The site on this Hpt domain-containing protein from Spirochaetota posed a mixed chemical problem. Its largely helical surface interleaved leucine, valine and aromatic side chains with lysines and an arginine, so a binder had to cover hydrophobic patches while accommodating the charges beside them. The binder here was a nanobody, with residues numbered sequentially along each chain. All structures and binding changes below were computed, not measured.

Target sequence: MMLQFWTMNNPAYPFIENLDEVLERLGGNKALLMKLLGKFGTAYRESGAELIRLLREGQREEAYRLVHSIKGVSSNLGIGALYRSAIELEQKMKSGAYDPLLPETVAFCAELDVTLKYL

Starting nanobody: QVQLQESGGGLVQPGGSLRLSCAASGRIPDPLSASWFRQAPGKEREFVAVATVGLDDTFYADSVQGRFTVSRDDAKNTVYLQMNSLKPEDTAVYYCAISALTPNDRPVQYWGQGTQVTVSA

Computed backbone of the complex, before any changes:
Amino acid sequence: MMLQFWTMNNPAYPFIENLDEVLERLGGNKALLMKLLGKFGTAYRESGAELIRLLREGQREEAYRLVHSIKGVSSNLGIGALYRSAIELEQKMKSGAYDPLLPETVAFCAELDVTLKYL
Amino acid sequence: QVQLQESGGGLVQPGGSLRLSCAASGRIPDPLSASWFRQAPGKEREFVAVATVGLDDTFYADSVQGRFTVSRDDAKNTVYLQMNSLKPEDTAVYYCAISALTPNDRPVQYWGQGTQVTVSA
Repeated sequence: MMLQFWTMNNPAYPFIENLDEVLERLGGNKALLMKLLGKFGTAYRESGAELIRLLREGQREEAYRLVHSIKGVSSNLGIGALYRSAIELEQKMKSGAYDPLLPETVAFCAELDVTLKYL
Repeated sequence: QVQLQESGGGLVQPGGSLRLSCAASGRIPDPLSASWFRQAPGKEREFVAVATVGLDDTFYADSVQGRFTVSRDDAKNTVYLQMNSLKPEDTAVYYCAISALTPNDRPVQYWGQGTQVTVSA
């Protein structure tokens, strides 16, 4: 089963890893995956900027929850690079590092931007 | 080891309603989605419904759209399937599945053992 066929006149989603496993978690439902990717794009369109603002304002709990949420959704949808960057940033946050200039923060926001460009 | 237990199945007349429940025996960290599947005698297992965590969305197979509603109660660690306007073709064993992340951030899927739903006059 090829991911490209369900994207009907759209480019493939190269950021999805392990597509067979992702589809199995969604009951084999390609239309569901497409809809969930669209909702991801809408829900998190401004989240890079929001994360930076939260960190600058010292709102640590809200910043952590935003990263944690994106981590979970990224794993469920197979957005592997974003998921891995979220893990790295979350680990830094758990150690007490809440910094908009941290390399892990910058990398996470970059991966989110890359993902959002396809959505 | 976490186990899923379905309940609420049984015999019902066409046009009737049933509510299935799926309860976990323990805590499931970081749930990602909860799904229902069914398997009728002599047929392959088919997707029925899914509720996603984080995006708060639901999807249904065409055959049940508008009649079935999936929901979650995270406080009770329970997933529900409300089945209305039941038809004989809904007769099947219904299974729940929960996808989650382990504490090591790896996807895992838990399955129940199934509950029988029979729709017959």

At the start, the nanobody's CDR1 hydrogen-bonded to target His68 through Asp30, and its CDR2 laid Leu55 and Phe59 against the helix carrying target Lys35, Leu36 and Lys39. Asp57 in CDR2 and Asp105 in CDR3 formed salt bridges with target Lys39 and Lys71, respectively. Each round made substitutions in the best design so far, the incumbent, and was judged against it.

## Round 1: CDR3

Leu101Phe lowered predicted affinity. The leucine had only grazed target Gly72, Ser75 and Tyr83, and with phenylalanine the complex could not be modelled confidently. A rigid ring may have been too bulky so close to the target helix.

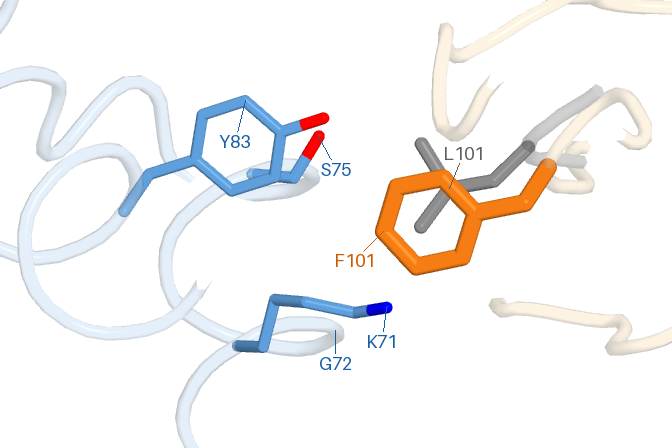
Leu101Phe beside target Lys71, Gly72, Ser75 and Tyr83, with the old side chain gray, the new one orange and target residues blue. Only one of the repeated predictions is pictured each time, with dashes for its possible hydrogen bonds; a bond that most other predictions lack is treated as absent in the text.

## Round 2: CDR1 and CDR2

With Leu32Arg + Phe59Tyr, predicted affinity fell. The nanobody's Leu32 had rested on target Gly72 and Asn76, and its Phe59 on the target's own Leu32 and Lys35. No reliable pose emerged. Both substitutions added polarity to packing contacts, and either could have been responsible.

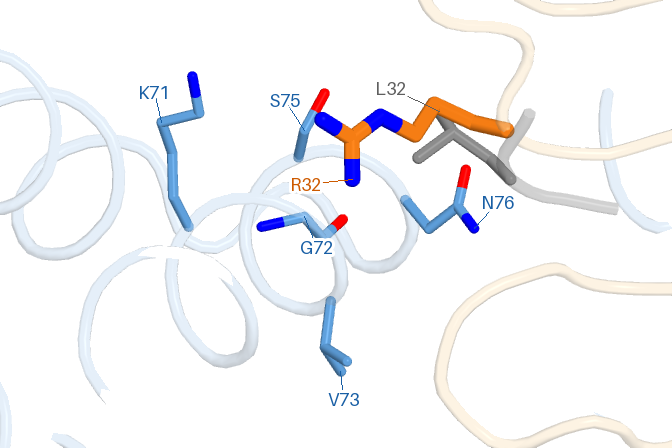
Leu32Arg near target Lys71, Gly72, Val73, Ser75 and Asn76.

## Round 3: CDR3

Predicted affinity was lower for Asp105Met. Besides pairing with target Lys71, the aspartate had packed against Ile87 and made a backbone hydrogen bond to Tyr83, although it lay near the like-charged Glu90. Methionine left the binding mode uncertain, suggesting that the salt bridge outweighed that repulsion.

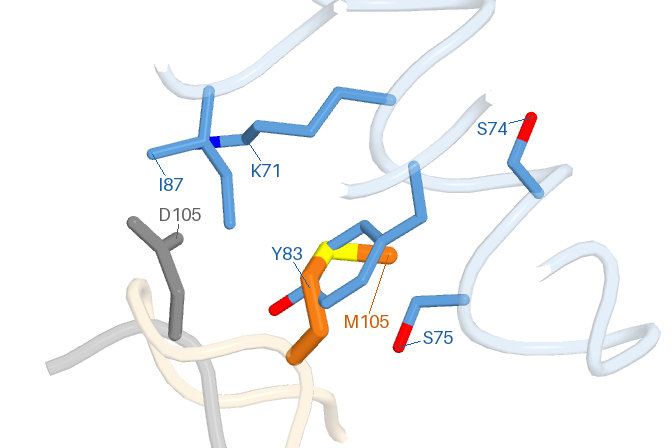
Asp105Met, laid onto the earlier design's pose, with target Lys71, Tyr83 and Ile87.

## Round 4: CDR2 and CDR3

Asp57Pro + Asp105Tyr also reduced predicted affinity. The pair removed the carboxylates that had engaged target Lys39 and Lys71, and proline would additionally constrain the CDR2 backbone. With no dependable pose, the two effects could not be separated.

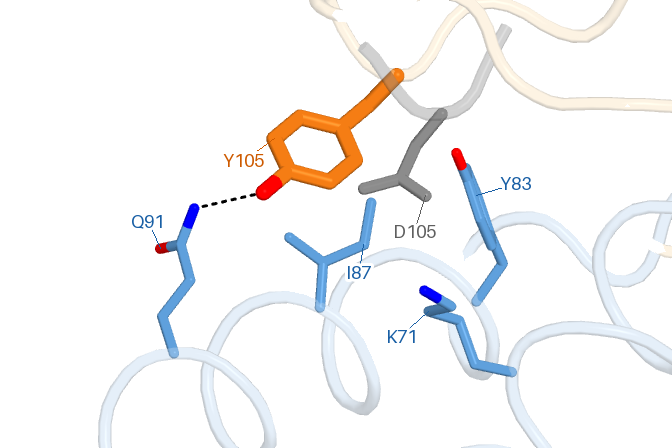
Asp105Tyr with target Lys71, Tyr83, Ile87 and Gln91.

## Round 5: CDR2

Thr52Val raised predicted affinity sharply and gave a new incumbent. Threonine had just brushed target Leu36; valine brushed both Leu36 and Asn76, while the nanobody's Phe59 gained packing on target Lys39. Those modest changes hardly explained so large a gain. Exchanging a hydroxyl for a methyl at nearly constant size may have suited the hydrophobic surroundings.

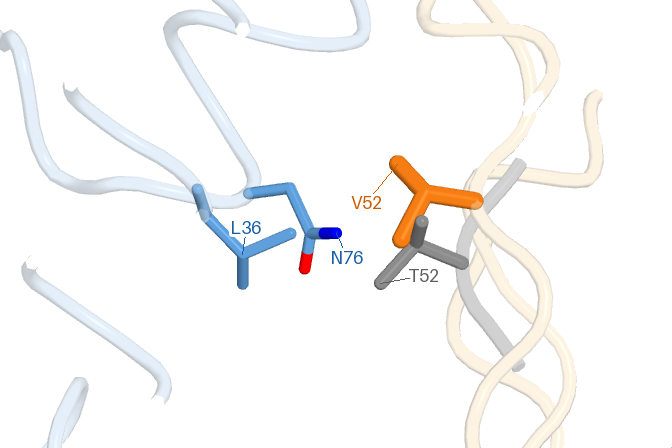
Thr52Val beside target Leu36 and Asn76.

## Round 6: CDR3

Predicted affinity rose again with Gln109Asp, which was carried forward. Glutamine had packed against target Arg25, whereas the shorter aspartate scarcely reached it and formed no salt bridge. Elsewhere, the nanobody's Leu55 picked up target Phe40. Longer-range attraction to the arginine was possible, but the contacts offered no clear explanation.

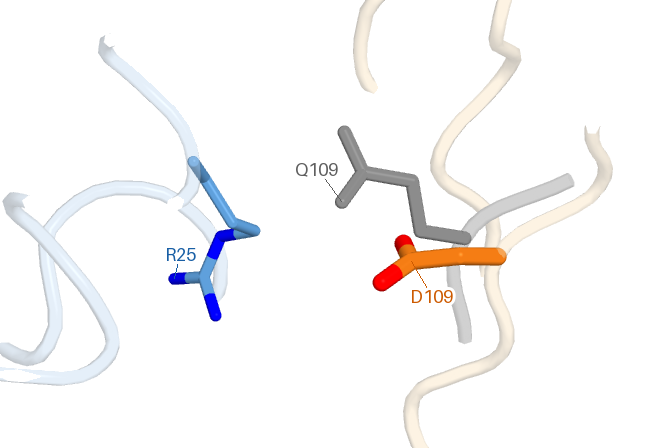
Gln109Asp next to target Arg25.

## Round 7: CDR3

Asp105Ile brought a steep fall in predicted affinity and no trustworthy pose. Isoleucine might have suited neighbouring target Ile87, but it could not replace the aspartate's salt bridge to Lys71. As with methionine, hydrophobic bulk seemed a poor substitute for the charge.

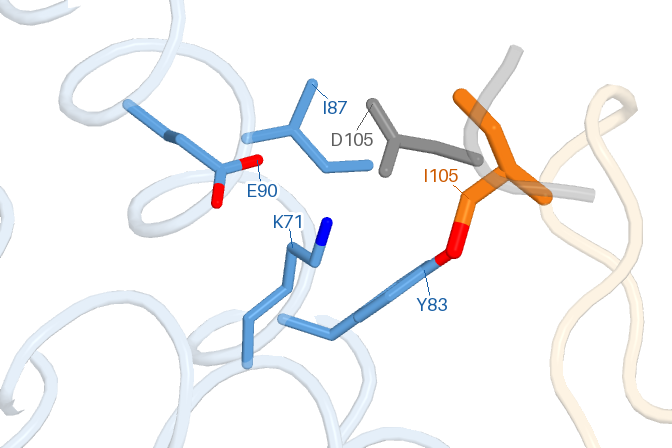
Asp105Ile among target Lys71, Tyr83, Ile87 and Glu90.

## Round 8: CDR2

For Leu55Asp + Phe59Ala, predicted affinity was far lower. Leu55 had covered target Lys39, Phe40 and Val73, and Phe59 had covered target Leu32, Leu36 and Lys39. The variant could not be placed with confidence. Together the substitutions stripped much of CDR2's hydrophobic surface, and an extra carboxylate near the lysine apparently did not compensate.

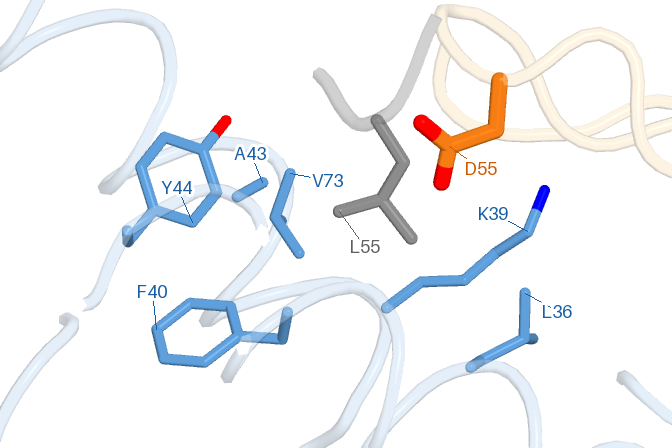
Leu55Asp with target Leu36, Lys39, Phe40, Ala43, Tyr44 and Val73.

## Round 9: CDR2 and CDR3

Gly54Val + Pro107Val lowered predicted affinity. Val54 packed on target Val73 but lacked glycine's backbone hydrogen bond to Tyr44, while Val107 sat more firmly on target Ser75 than proline had. The nanobody's Asp109 gained a salt bridge to target Arg25, and its Leu55 lost Phe40. The added contacts may not have repaid the lost hydrogen bond or altered loop geometry.

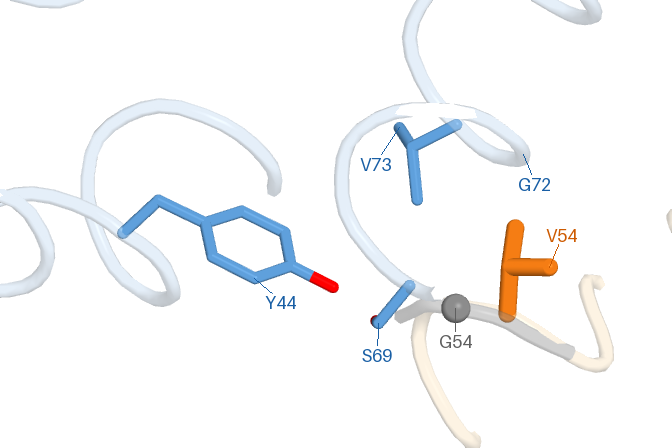
Gly54Val near target Tyr44, Ser69, Gly72 and Val73.

## Round 10: CDR2

Predicted affinity dropped heavily with Val52Phe + Thr58Leu. Phe52 pressed against target Leu36, Asn76 and Leu77, where valine had made only light contact, and the nanobody's Leu55 lost target Phe40. Position 58 made no consistent contact as either residue. The ring may have overfilled a space suited to valine, though an effect of Leu58 on the loop could not be excluded.

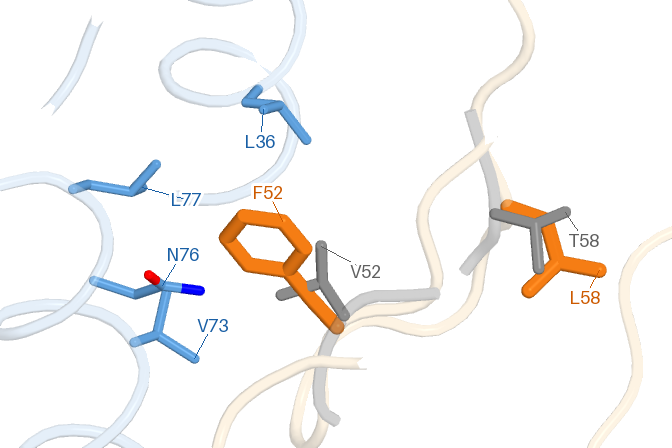
Val52Phe + Thr58Leu, with target Leu36, Val73, Asn76 and Leu77.

## Round 11: CDR1 and CDR2

Ser33Thr + Phe59Tyr left predicted affinity lower. Thr33 skimmed target Asn76, as serine had, and also Arg25. Tyr59 kept target Leu32 but traded Leu36 and Lys39 for Lys35, and the nanobody's Phe47 and Leu55 lost their contacts with target Leu32 and Phe40, respectively. The hydroxyl may have displaced the ring, but tyrosine was never tested alone.

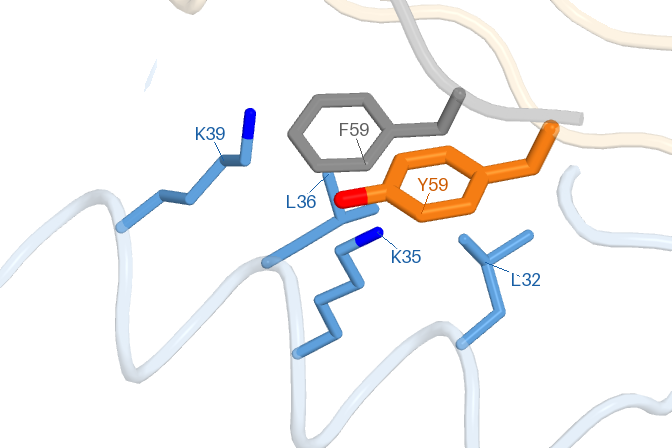
Phe59Tyr against target Leu32, Lys35, Leu36 and Lys39.

## Round 12: CDR3

With Ser99Leu + Asp109Gln, predicted affinity rose, and the variant became the incumbent. Leu99 packed on target Arg25 and Asn76, which serine had barely reached, and the restored Gln109 again lay against Arg25. The nanobody's Phe37, Val50 and Phe59 gained target Leu26, Leu32 and Lys35, respectively, although its Leu101 loosened from Tyr83. Broader packing plausibly helped, but neither substitution could take sole credit.

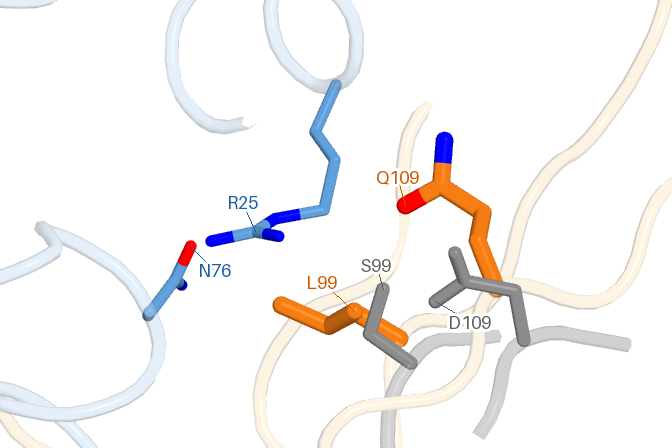
Ser99Leu + Asp109Gln beside target Arg25 and Asn76.

## Round 13: CDR2 and CDR3

Leu55Thr + Asp105Gly cut predicted affinity severely, leaving no convincing pose. Threonine was smaller and more polar than the leucine that had spanned target Leu36, Lys39, Phe40 and Val73, and glycine could not pair with target Lys71. Two separate anchors had probably been weakened at once.

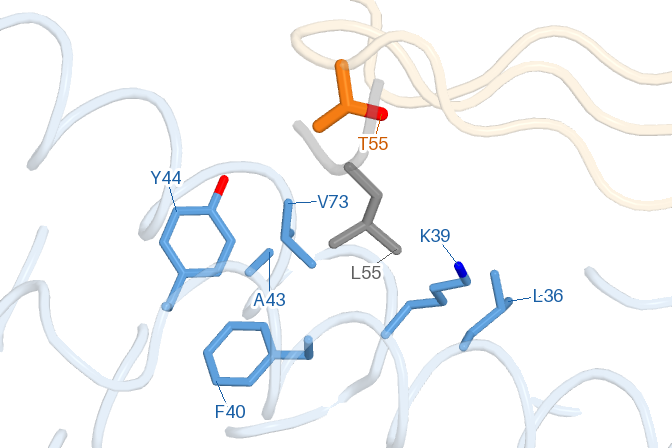
Leu55Thr, laid onto the earlier design's pose, with target Leu36, Lys39, Phe40, Tyr44 and Val73.

## Round 14: CDR3

Predicted affinity was much lower after Leu101Gly. Leucine had lightly touched target Lys71, Gly72, Ser75 and Tyr83; glycine retained only a slight contact with Tyr83. Target Lys71 switched its salt bridge from the nanobody's Asp105 to Asp30, and the new packing by nanobody Phe37 and Val50 disappeared. Given the phenylalanine result, a medium-sized side chain seemed to hold CDR3 in position despite its sparse contacts.

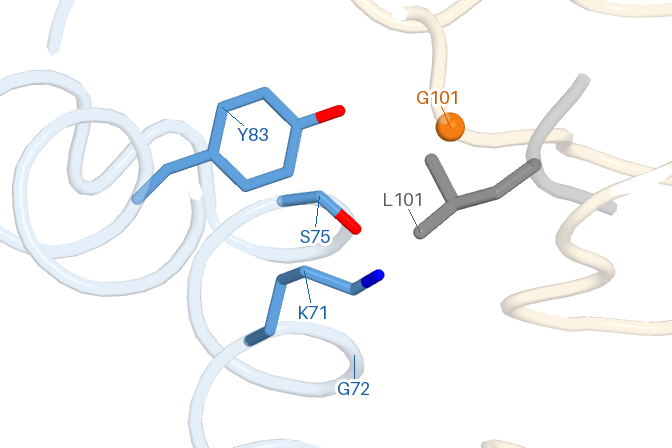
Leu101Gly with target Lys71, Gly72, Ser75 and Tyr83.

## Round 15: CDR2 and CDR3

Val50Met + Leu99Glu gave higher predicted affinity and replaced the incumbent. Valine had touched target Leu32, while the longer methionine reached Leu26 and Leu36. Glu99 only grazed target Arg25 and Asn76, without a salt bridge, so leucine's packing there had been dispensable. The nanobody's Ser33 gained a hydrogen bond to Asn76 and its Leu32 packed there too; Leu55 exchanged target Phe40 for Tyr44, and Gln109 eased off Arg25. Methionine's fit between the leucines was a plausible contributor, though it was not isolated.

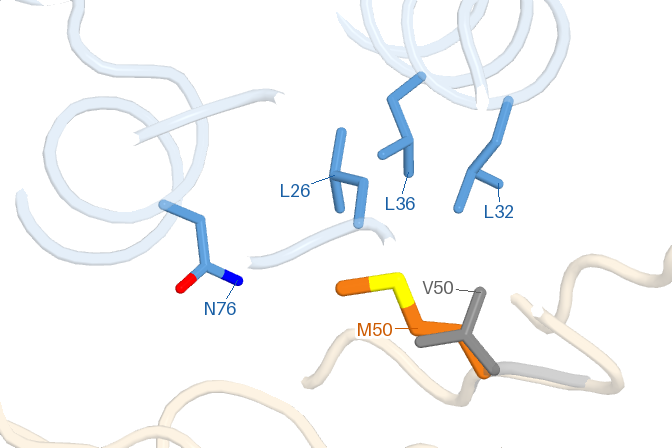
Val50Met among target Leu26, Leu32, Leu36 and Asn76.

## Round 16: CDR1

Predicted affinity fell with Leu32Asn + Ser33Asp. Asp33 preserved the hydrogen bond to target Asn76, but Asn32 made no lasting contact where leucine had covered Gly72 and Asn76. The nanobody's Asp30 now bonded to target His68 through backbone, and Pro31 packed on that histidine. Lost leucine packing was a likely cost, consistent with round 2, although the new charge may also have mattered.

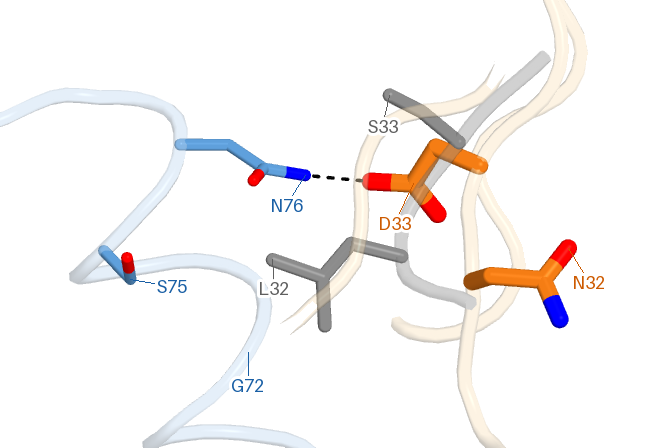
Leu32Asn + Ser33Asp near target Gly72, Ser75 and Asn76.

## Round 17: CDR2

Gly54Leu caused a large fall in predicted affinity. Leucine packed on target Ser69 and Gly72, but the backbone hydrogen bond to Tyr44 vanished, as did the one between nanobody Tyr60 and target Lys35. As with valine, a side chain here appeared to prevent the close backbone approach that glycine allowed.

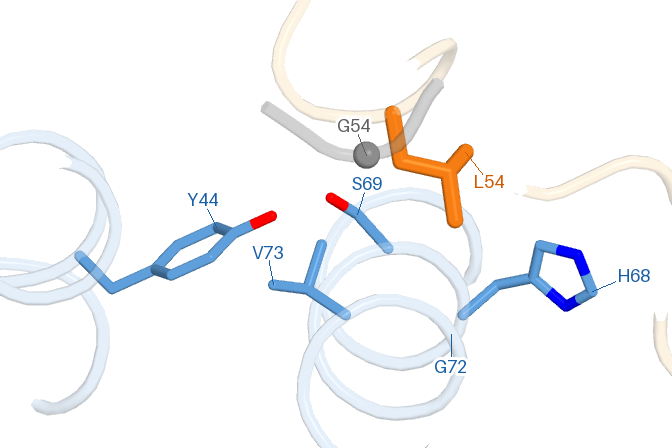
Gly54Leu with target Tyr44, His68, Ser69, Gly72 and Val73.

## What the target wants

The best design was the round 15 incumbent, which differed from the start by Val50Met + Thr52Val + Ser99Glu. Its predicted affinity was far higher than the starting nanobody's, and its interface was modelled with confidence.

Final nanobody: QVQLQESGGGLVQPGGSLRLSCAASGRIPDPLSASWFRQAPGKEREFVAMAVVGLDDTFYADSVQGRFTVSRDDAKNTVYLQMNSLKPEDTAVYYCAIEALTPNDRPVQYWGQGTQVTVSA

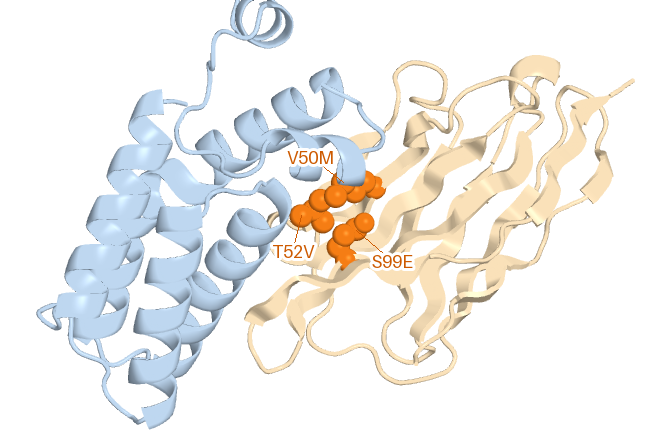
The final complex, with the target pale blue, the nanobody pale orange and side chains that differ from the start as orange spheres.

The predictions favored hydrophobic side chains of the right size over the target's Leu26, Leu32, Leu36 and Val73. On the nanobody these were Met50, Leu55 and Phe59, supported by framework Phe37 and Phe47, with a compact valine at 52 as the clearest single gain. They also favored leucine at nanobody position 32, over target Gly72 and Asn76, leucine at 101 beside target Tyr83, and glycine at 54 for its backbone bond to target Tyr44.

Around that core, the preferred design met target Lys71, Lys39 and Lys35 with Asp105, Asp57 and Asp62, with the evidence strongest for Asp105. Its Asp30 and Ser33 hydrogen-bonded to target His68 and Asn76, while positions 99 and 109, facing target Arg25, seemed more tolerant. The predictions argued against uncharged replacements at 105, bulk at 54, and either a ring or a glycine at 101. From paired substitutions only, they also discouraged a ring at 52 and smaller or more polar residues at 32, 55 and 59.